# Editing a nanobody against a UPF0102 protein

The target is ENQ61_04885, a UPF0102 protein from Chloroflexota, and the binder is a nanobody.

Target sequence: MANTKSTKHTPNKHHTGQRGETAAAAYLQANGYTIVGMNWRCKVGEIDIIARAADGLYVFVEVRTRESIDTAFESVTPHKREKMIRAAYAYADIHPDADENWRIDVIAVVLTLDQPIIQHVQDALDW

Starting nanobody: DVQLQASGGGSVQAGGSLRLSCVASQNLSSKYRLGWYRQVPGSQRERVALIGKDFILYAGSVEGRFTISRDNAKNSIYLQMNNLKPEDSAVYYCRARYRRSYWGQGTQVTVSS

In silico complex, binder last:
């Protein structure tokens, strides 16, 4: 093992985030969602995953990859929630089919040597 | 179905104030995201202000001049518009959204130079 424990899950924040987003996307597909896009950006923020539920609902997903589920959810600060909301409305402004029917979810991911640990909180703006 | 009735529009000189009101036909729980939008004929509808359970957001063009609020006892939301400018002239619509949207009929705001 070349790396120390302290760099295992974040030796490269970009790489770790990409692995977390890939895991979240696979989780969503396994649970009946269709992936519409990933890493969508605008002036006011970013949406990690844009998905559609089986009933056609647009679901904007924020992926938080951390050492534990608790630290992943704790990382969703009031400021981050505001940015997530701003980004969602920015997407809806230019995609009319999404404007009428969408929600925001958070997926917490813990990368392990085996399978990722995932917890999905639907409609996370109401927590 | 939720029905929304917007009112309070009118004509005012630049620098003036108006207060818009929107009354819902039923109690709107904290799950609803409430907002004001505006539209000039021939343009896309513009988001002005949003209020949810734990957040308030404003368009950059109105921040510091407009204030959105809600009164749950009266099933109402309001938009206090101060220091109005000619570019604020539009039809203003209220919206209530919890997964699906309900829209008010709109109220005209006209700001003269």
């Amino acid at each position: 093992m070349a790396n120390t424990k302290s760099t295992k899950h974040t030796p490269n924040k970009h790489h770790t985030g990409q692995r977390g987003e890939t895991a979240a996307a696979a989780y969503l597909q396994a649970n009946g969602y269709t992936i519409v896009g990933m890493n969508w950006r605008c002036k006011v923020g970013e949406i990690d995953i844009i998905a559609r539920a089986a009933d056609g609902l647009y679901v904007f997903v924020e992926v938080r990859t951390r050492e534990s589920i608790d630290t992943a959810f704790e990382s969703v600060t009031p400021h981050k929630r505001e940015k997530m909301i701003r980004a969602a409305y920015a997407y809806a402004d230019i995609h009319p089919d999404a404007d009428e029917n969408w929600r925001i979810d958070v997926i917490a991911v813990v990368l392990t040597l085996d399978q990722p640990i995932i917890q999905h909180v639907q409609d996370a703006l109401d927590w | 179905d939720v029905q929304l009735q917007a009112s309070g529009g009118g004509s005012v000189q630049a620098g003036g104030s108006l207060r818009l009101s929107c009354v819902a036909s039923q109690n709107l729980s904290s799950k609803y995201r409430l907002g004001w939008y505006r539209q000039v004929p021939g343009s896309q509808r513009e988001r002005v202000a949003l209020i949810g359970k734990d957040f308030i957001l404003y368009a950059g063009s109105v921040e510091g001049r407009f204030t959105i609020s809600r009164d749950n006892a009266k099933n109402s939301i309001y938009l206090q518009m101060n220091n109005l400018k000619p570019e604020d002239s539009a039809v203003y619509y209220c919206r209530a959204r919890y997964r699906r949207s309900y829209w008010g009929q709109g109220t005209q705001v006209t700001v003269s130079s």

The site includes a helical face running from the target's Arg81 to Asp93, a stretch from Asp99 to Arg103, and the tail at Asp126 and Trp127. Numbering is sequential along each chain, not by an antibody scheme.

All structures and binding outcomes here are computed, not measured. Each trial edits the current lead, initially the starting nanobody, and is compared with it. Edits carry forward only where stated.

## CDR2 and CDR3

What do Y58T in CDR2 and S101R in CDR3 do together?

Prediction: The design ranks lower. In the current lead, Tyr58 grazes the target's Arg86 and Ser101 hydrogen-bonds to its Glu100. Arginine may be too long to replace that bond, but the variant cannot be placed reliably.

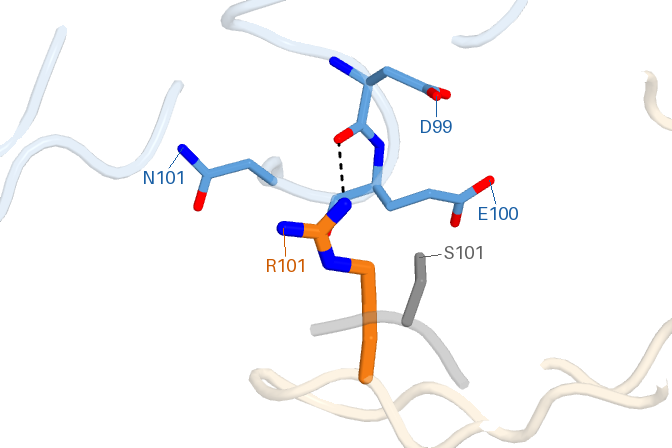
S101R near target Asp99, Glu100 and Asn101, with the old side chain gray, the new one orange and target residues blue. Throughout, dashed lines are the polar contacts of just the one model drawn; only those that persist from model to model count as bonds in the text.

How does D54Y in CDR2 fare with R95K in CDR3?

Prediction: Predicted affinity falls, and the pose is uncertain. Asp54 only brushes the target, whereas Arg95 forms a salt bridge and backbone hydrogen bond with target Asp99. Lysine keeps the charge but may not manage both.

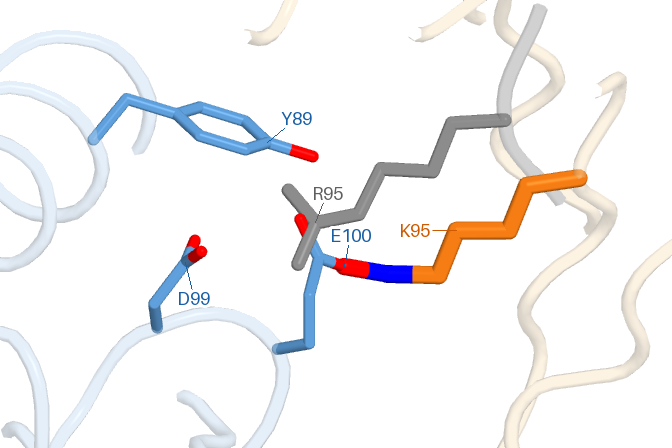
R95K near target Tyr89, Asp99 and Glu100.

What about L50F and F55S, both in CDR2?

Prediction: The pair is predicted to diminish binding. Leu50 rests on the target's Tyr89 and Phe55 on its Ile85. No trustworthy pose emerges, so crowding at 50 and lost hydrophobic cover at 55 are both possible causes.

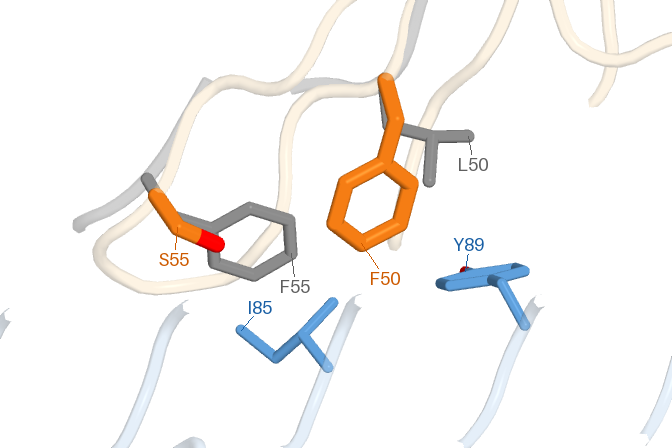
L50F and F55S laid onto the earlier design's pose, near target Ile85 and Tyr89.

Does R100N in CDR3 matter on its own?

Prediction: It ranks lower, with no dependable pose. Arg100 hardly meets the target's Glu100, so contacts do not explain the drop.

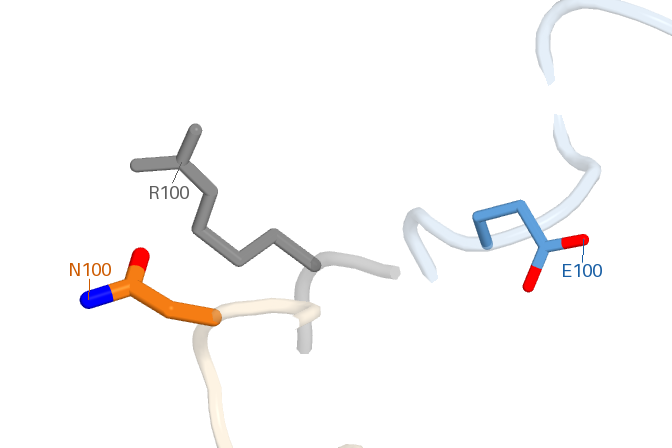
R100N near target Glu100.

What follows from L57Y and Y58K in CDR2?

Prediction: Predicted affinity drops. Leu57 lies against target Glu82, Ile85 and Arg86, where a rigid ring may fit poorly, and Tyr58 skims Arg86. The variant's placement is too doubtful to separate the edits.

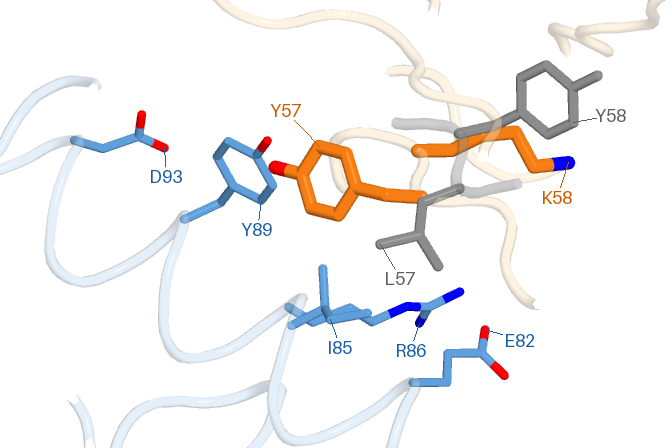
L57Y and Y58K near target Glu82, Ile85, Arg86 and Tyr89.

And L57F in CDR2 with R99P in CDR3?

Prediction: The ranking is about level. Phe57 gives up leucine's packing and just reaches target Arg86. Proline removes a positive charge near target Arg103, and the binder's Lys53 gains a salt bridge to Asp126, so gains may offset losses.

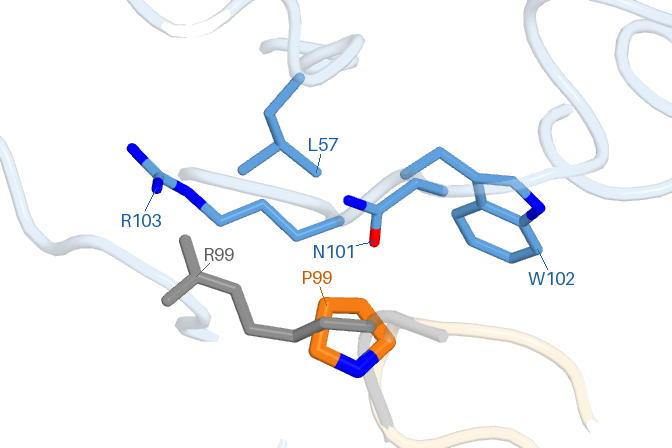
R99P near target Leu57, Asn101, Trp102 and Arg103.

What happens with R97K and Y98N in CDR3?

Prediction: The design ranks higher. Arg97 packs against target Trp102 and bonds to its backbone, while Lys97 lies on Glu100 instead. Asn98 loses tyrosine's faint contact with target Asp123 and Asp126. The pose shifts, bringing the binder's Arg33 onto Trp102 and Trp127, which may explain the gain. Both edits carry forward.

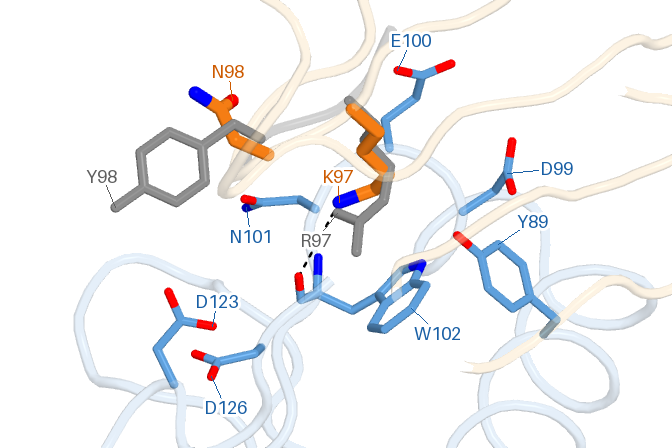
R97K and Y98N near target Glu100, Trp102, Asp123 and Asp126.

## The helical face and its surroundings

What do G52A and L57M do in CDR2?

Prediction: Predicted affinity rises sharply. Ala52 has no steady contact, where glycine grazes target Trp127. Met57 keeps leucine's contact with target Arg86 and adds Tyr89, plausibly because its flexible chain can follow the helix. The binder's Arg33 also moves onto Tyr89, and Arg99 pairs backbones with target Trp102. Neither edit is isolated, and both join the current lead.

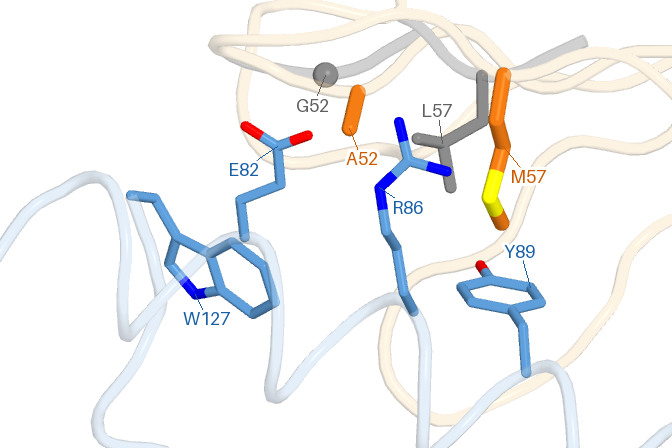
L57M and G52A near target Glu82, Arg86, Tyr89 and Trp127.

How does F55L in CDR2 compare?

Prediction: It ranks about the same. Leucine covers target Glu82, Ile85 and Arg86 just as phenylalanine does, suggesting that a ring is unnecessary here.

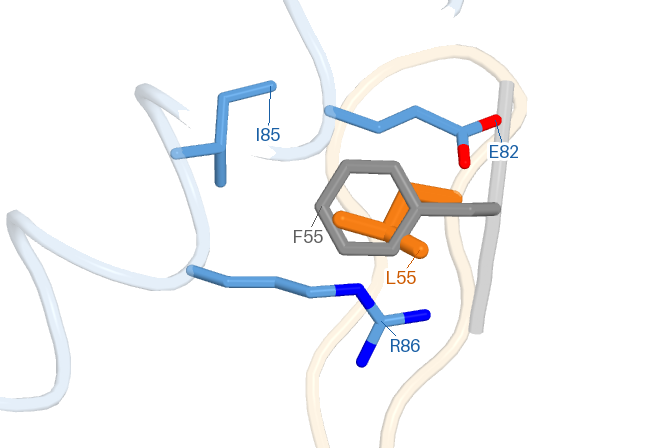
F55L near target Glu82, Ile85 and Arg86.

What comes of L50W in CDR2 with R100H in CDR3?

Prediction: The design ranks far lower and has no credible pose. Leu50 sits on target Tyr89, while Arg100 only skirts Glu100 and Asn101. Tryptophan's bulk is a plausible cause.

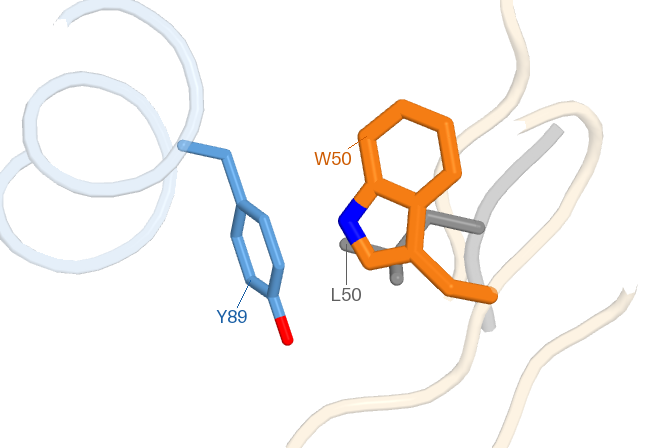
L50W, paired with R100H, near target Tyr89.

And if L50W accompanies K31R in CDR1?

Prediction: Predicted affinity falls steeply. Arg31, like lysine, just brushes target Asp126. Trp50 still meets Tyr89, but the pose shifts: the binder's Arg33 leaves Tyr89, Phe55 leaves Arg86, and Arg95 loses its bond to the Asp99 backbone. As the edit common to both large drops, L50W is the likelier cause.

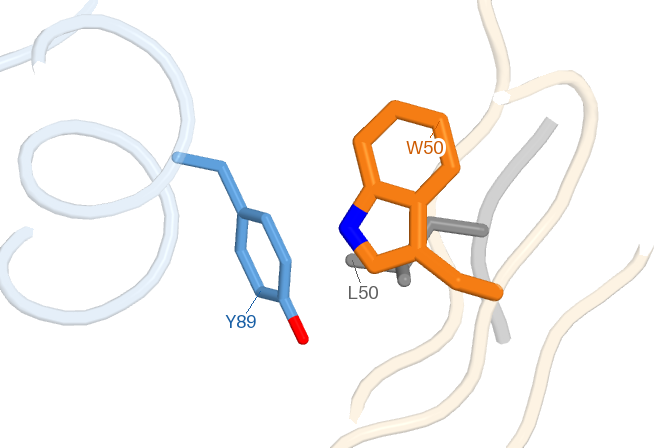
L50W, paired with K31R, near target Tyr89.

What does R33H do in CDR1?

Prediction: It is predicted to boost binding. Histidine keeps arginine's packing on target Ile85 and Tyr89, reaches Trp127 and hydrogen-bonds to Tyr89. A compact polar ring seems to suit this aromatic setting. The binder's Asn98 also settles against Trp127, and the edit carries forward.

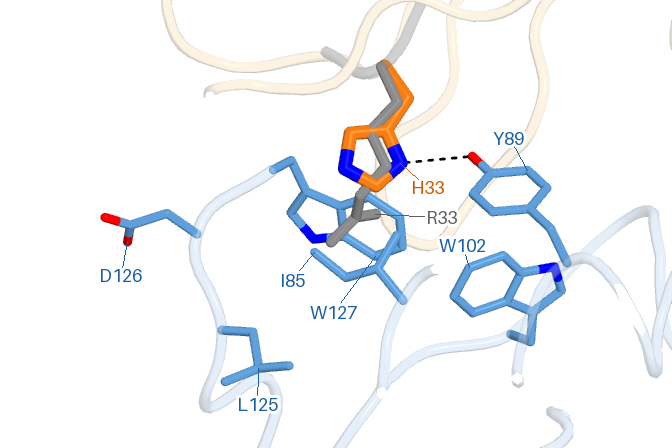
R33H near target Ile85, Tyr89 and Trp127.

Does L50I in CDR2 make a difference?

Prediction: Predicted affinity holds about steady. Isoleucine matches leucine's size and rests on the same target residue, Tyr89.

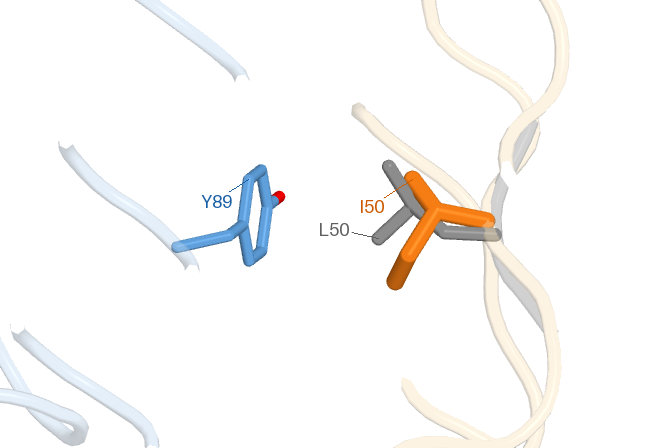
L50I near target Tyr89.

## The helix, acidic loop and tail

What about F55M in CDR2 with R95W in CDR3?

Prediction: The pair ranks much lower. Met55 keeps phenylalanine's helix contacts. Trp95 lies against target Tyr89 and Glu100 but forfeits arginine's salt bridge and hydrogen bond to Asp99. That loss probably matters most, and new salt bridges elsewhere do not compensate.

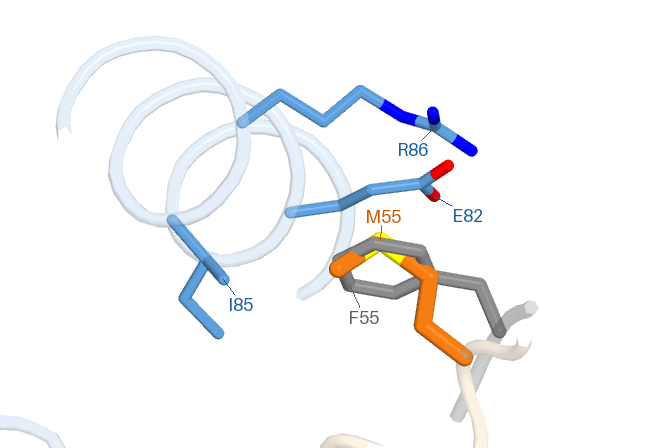
F55M near target Glu82, Ile85 and Arg86.

How do F55Y in CDR2 and S101L in CDR3 fare?

Prediction: They are predicted to diminish binding. Tyr55 gains a hydrogen bond to the target's Pro78 backbone but leaves Arg86. Leu101 still touches target Glu100 without serine's hydrogen bonds, and the binder's Trp103 loses its bond there too. Weaker pairing with this loop may be responsible.

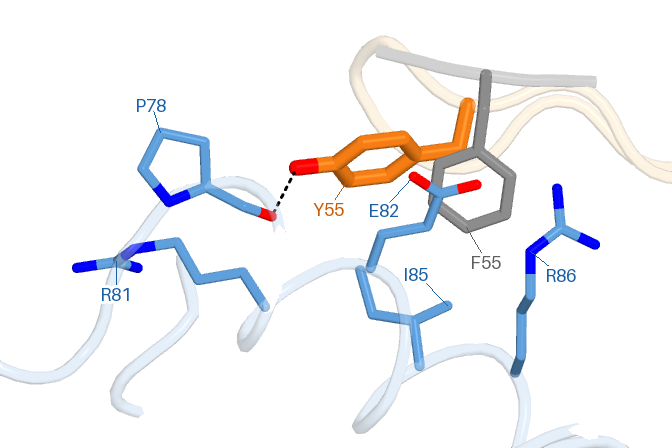
F55Y near target Pro78, Glu82, Ile85 and Arg86.

What does R100N in CDR3 do in the current lead?

Prediction: The ranking is essentially unchanged. Both side chains only graze target Glu100 and Asn101. The same edit ranks lower in the starting nanobody, so its effect appears to depend on the surrounding design.

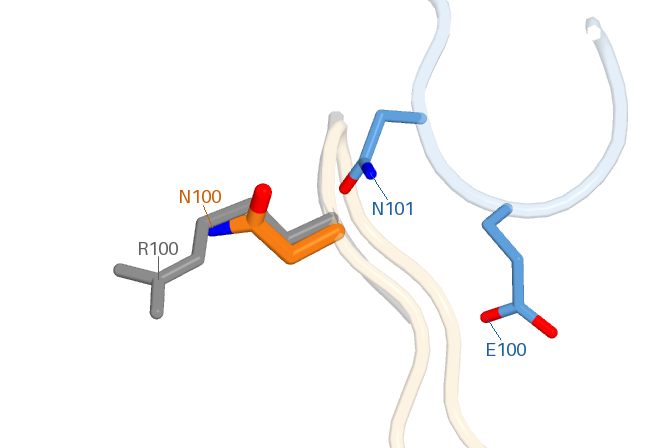
R100N near target Glu100 and Asn101.

What results from K53Y and F55V in CDR2?

Prediction: Predicted affinity falls. Tyr53 trades a salt bridge with target Asp126 for packing and backbone hydrogen bonds at Leu125 and Asp126. The shorter Val55 keeps Glu82 but misses Ile85 and Arg86, and the binder's His33 loses Ile85 and Trp127. Either edit could account for the drop.

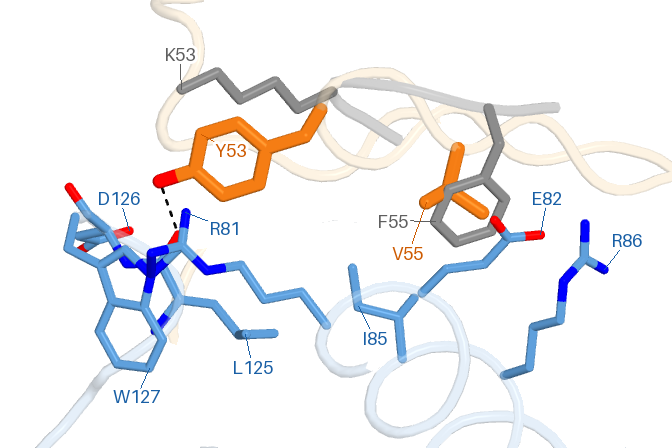
K53Y and F55V near target Glu82, Ile85, Arg86, Leu125 and Asp126.

How does H33Y in CDR1 fare with M57Y in CDR2?

Prediction: The design ranks lower. Tyr33 reaches target Trp102 and Leu125 but gives up histidine's Trp127 contact and Tyr89 hydrogen bond. Tyr57 only skims Arg86, where methionine covers both Arg86 and Tyr89. Both rings may fit less well than what they replace.

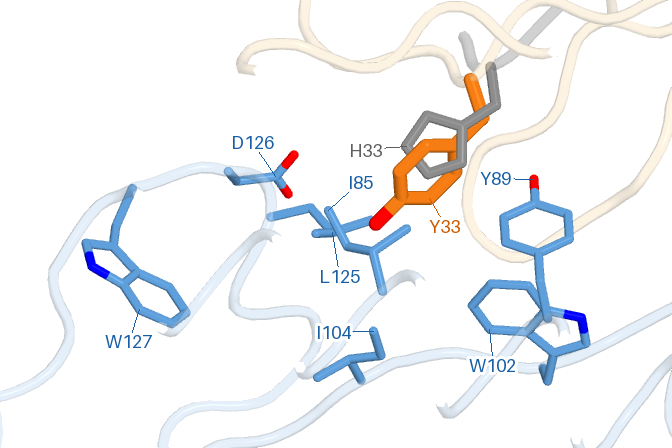
H33Y near target Ile85, Tyr89, Trp102, Leu125 and Trp127.

## What the target wants from a binder

The best design carries R33H, G52A, L57M, R97K and Y98N. It ranks far higher than the start, with a confidently predicted interface.

Final nanobody: DVQLQASGGGSVQAGGSLRLSCVASQNLSSKYHLGWYRQVPGSQRERVALIAKDFIMYAGSVEGRFTISRDNAKNSIYLQMNNLKPEDSAVYYCRAKNRRSYWGQGTQVTVSS

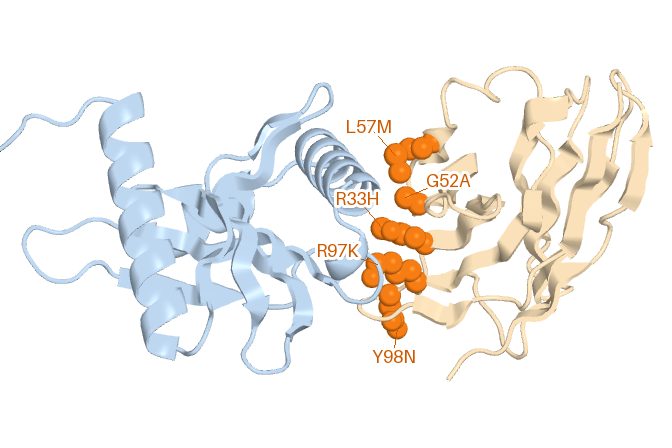
The whole final complex, with the target pale blue, the binder pale orange and side chains that differ from the start as orange spheres.

On the helical face, the predictions favor covering target Ile85, Arg86 and Tyr89 with well-fitted side chains: histidine at binder position 33, leucine or isoleucine at 50, phenylalanine or leucine at 55, and methionine at 57, tested together with Ala52.

Around that patch, they favor keeping positive charges opposite acids: the binder's Arg47 at target Asp93, Lys53 at Asp126 and Arg95 at Asp99. The binder's Ser101 and framework Trp103 hydrogen-bond to target Glu100, Lys97 and Arg99 bond to the Trp102 backbone, and Lys97 and Asn98 lie against Trp127.

The predictions disfavor large rings at binder position 50, tyrosine at 57, small side chains at 55, and replacing Arg95 or Ser101. These cautions are inferences, since each comes from paired edits.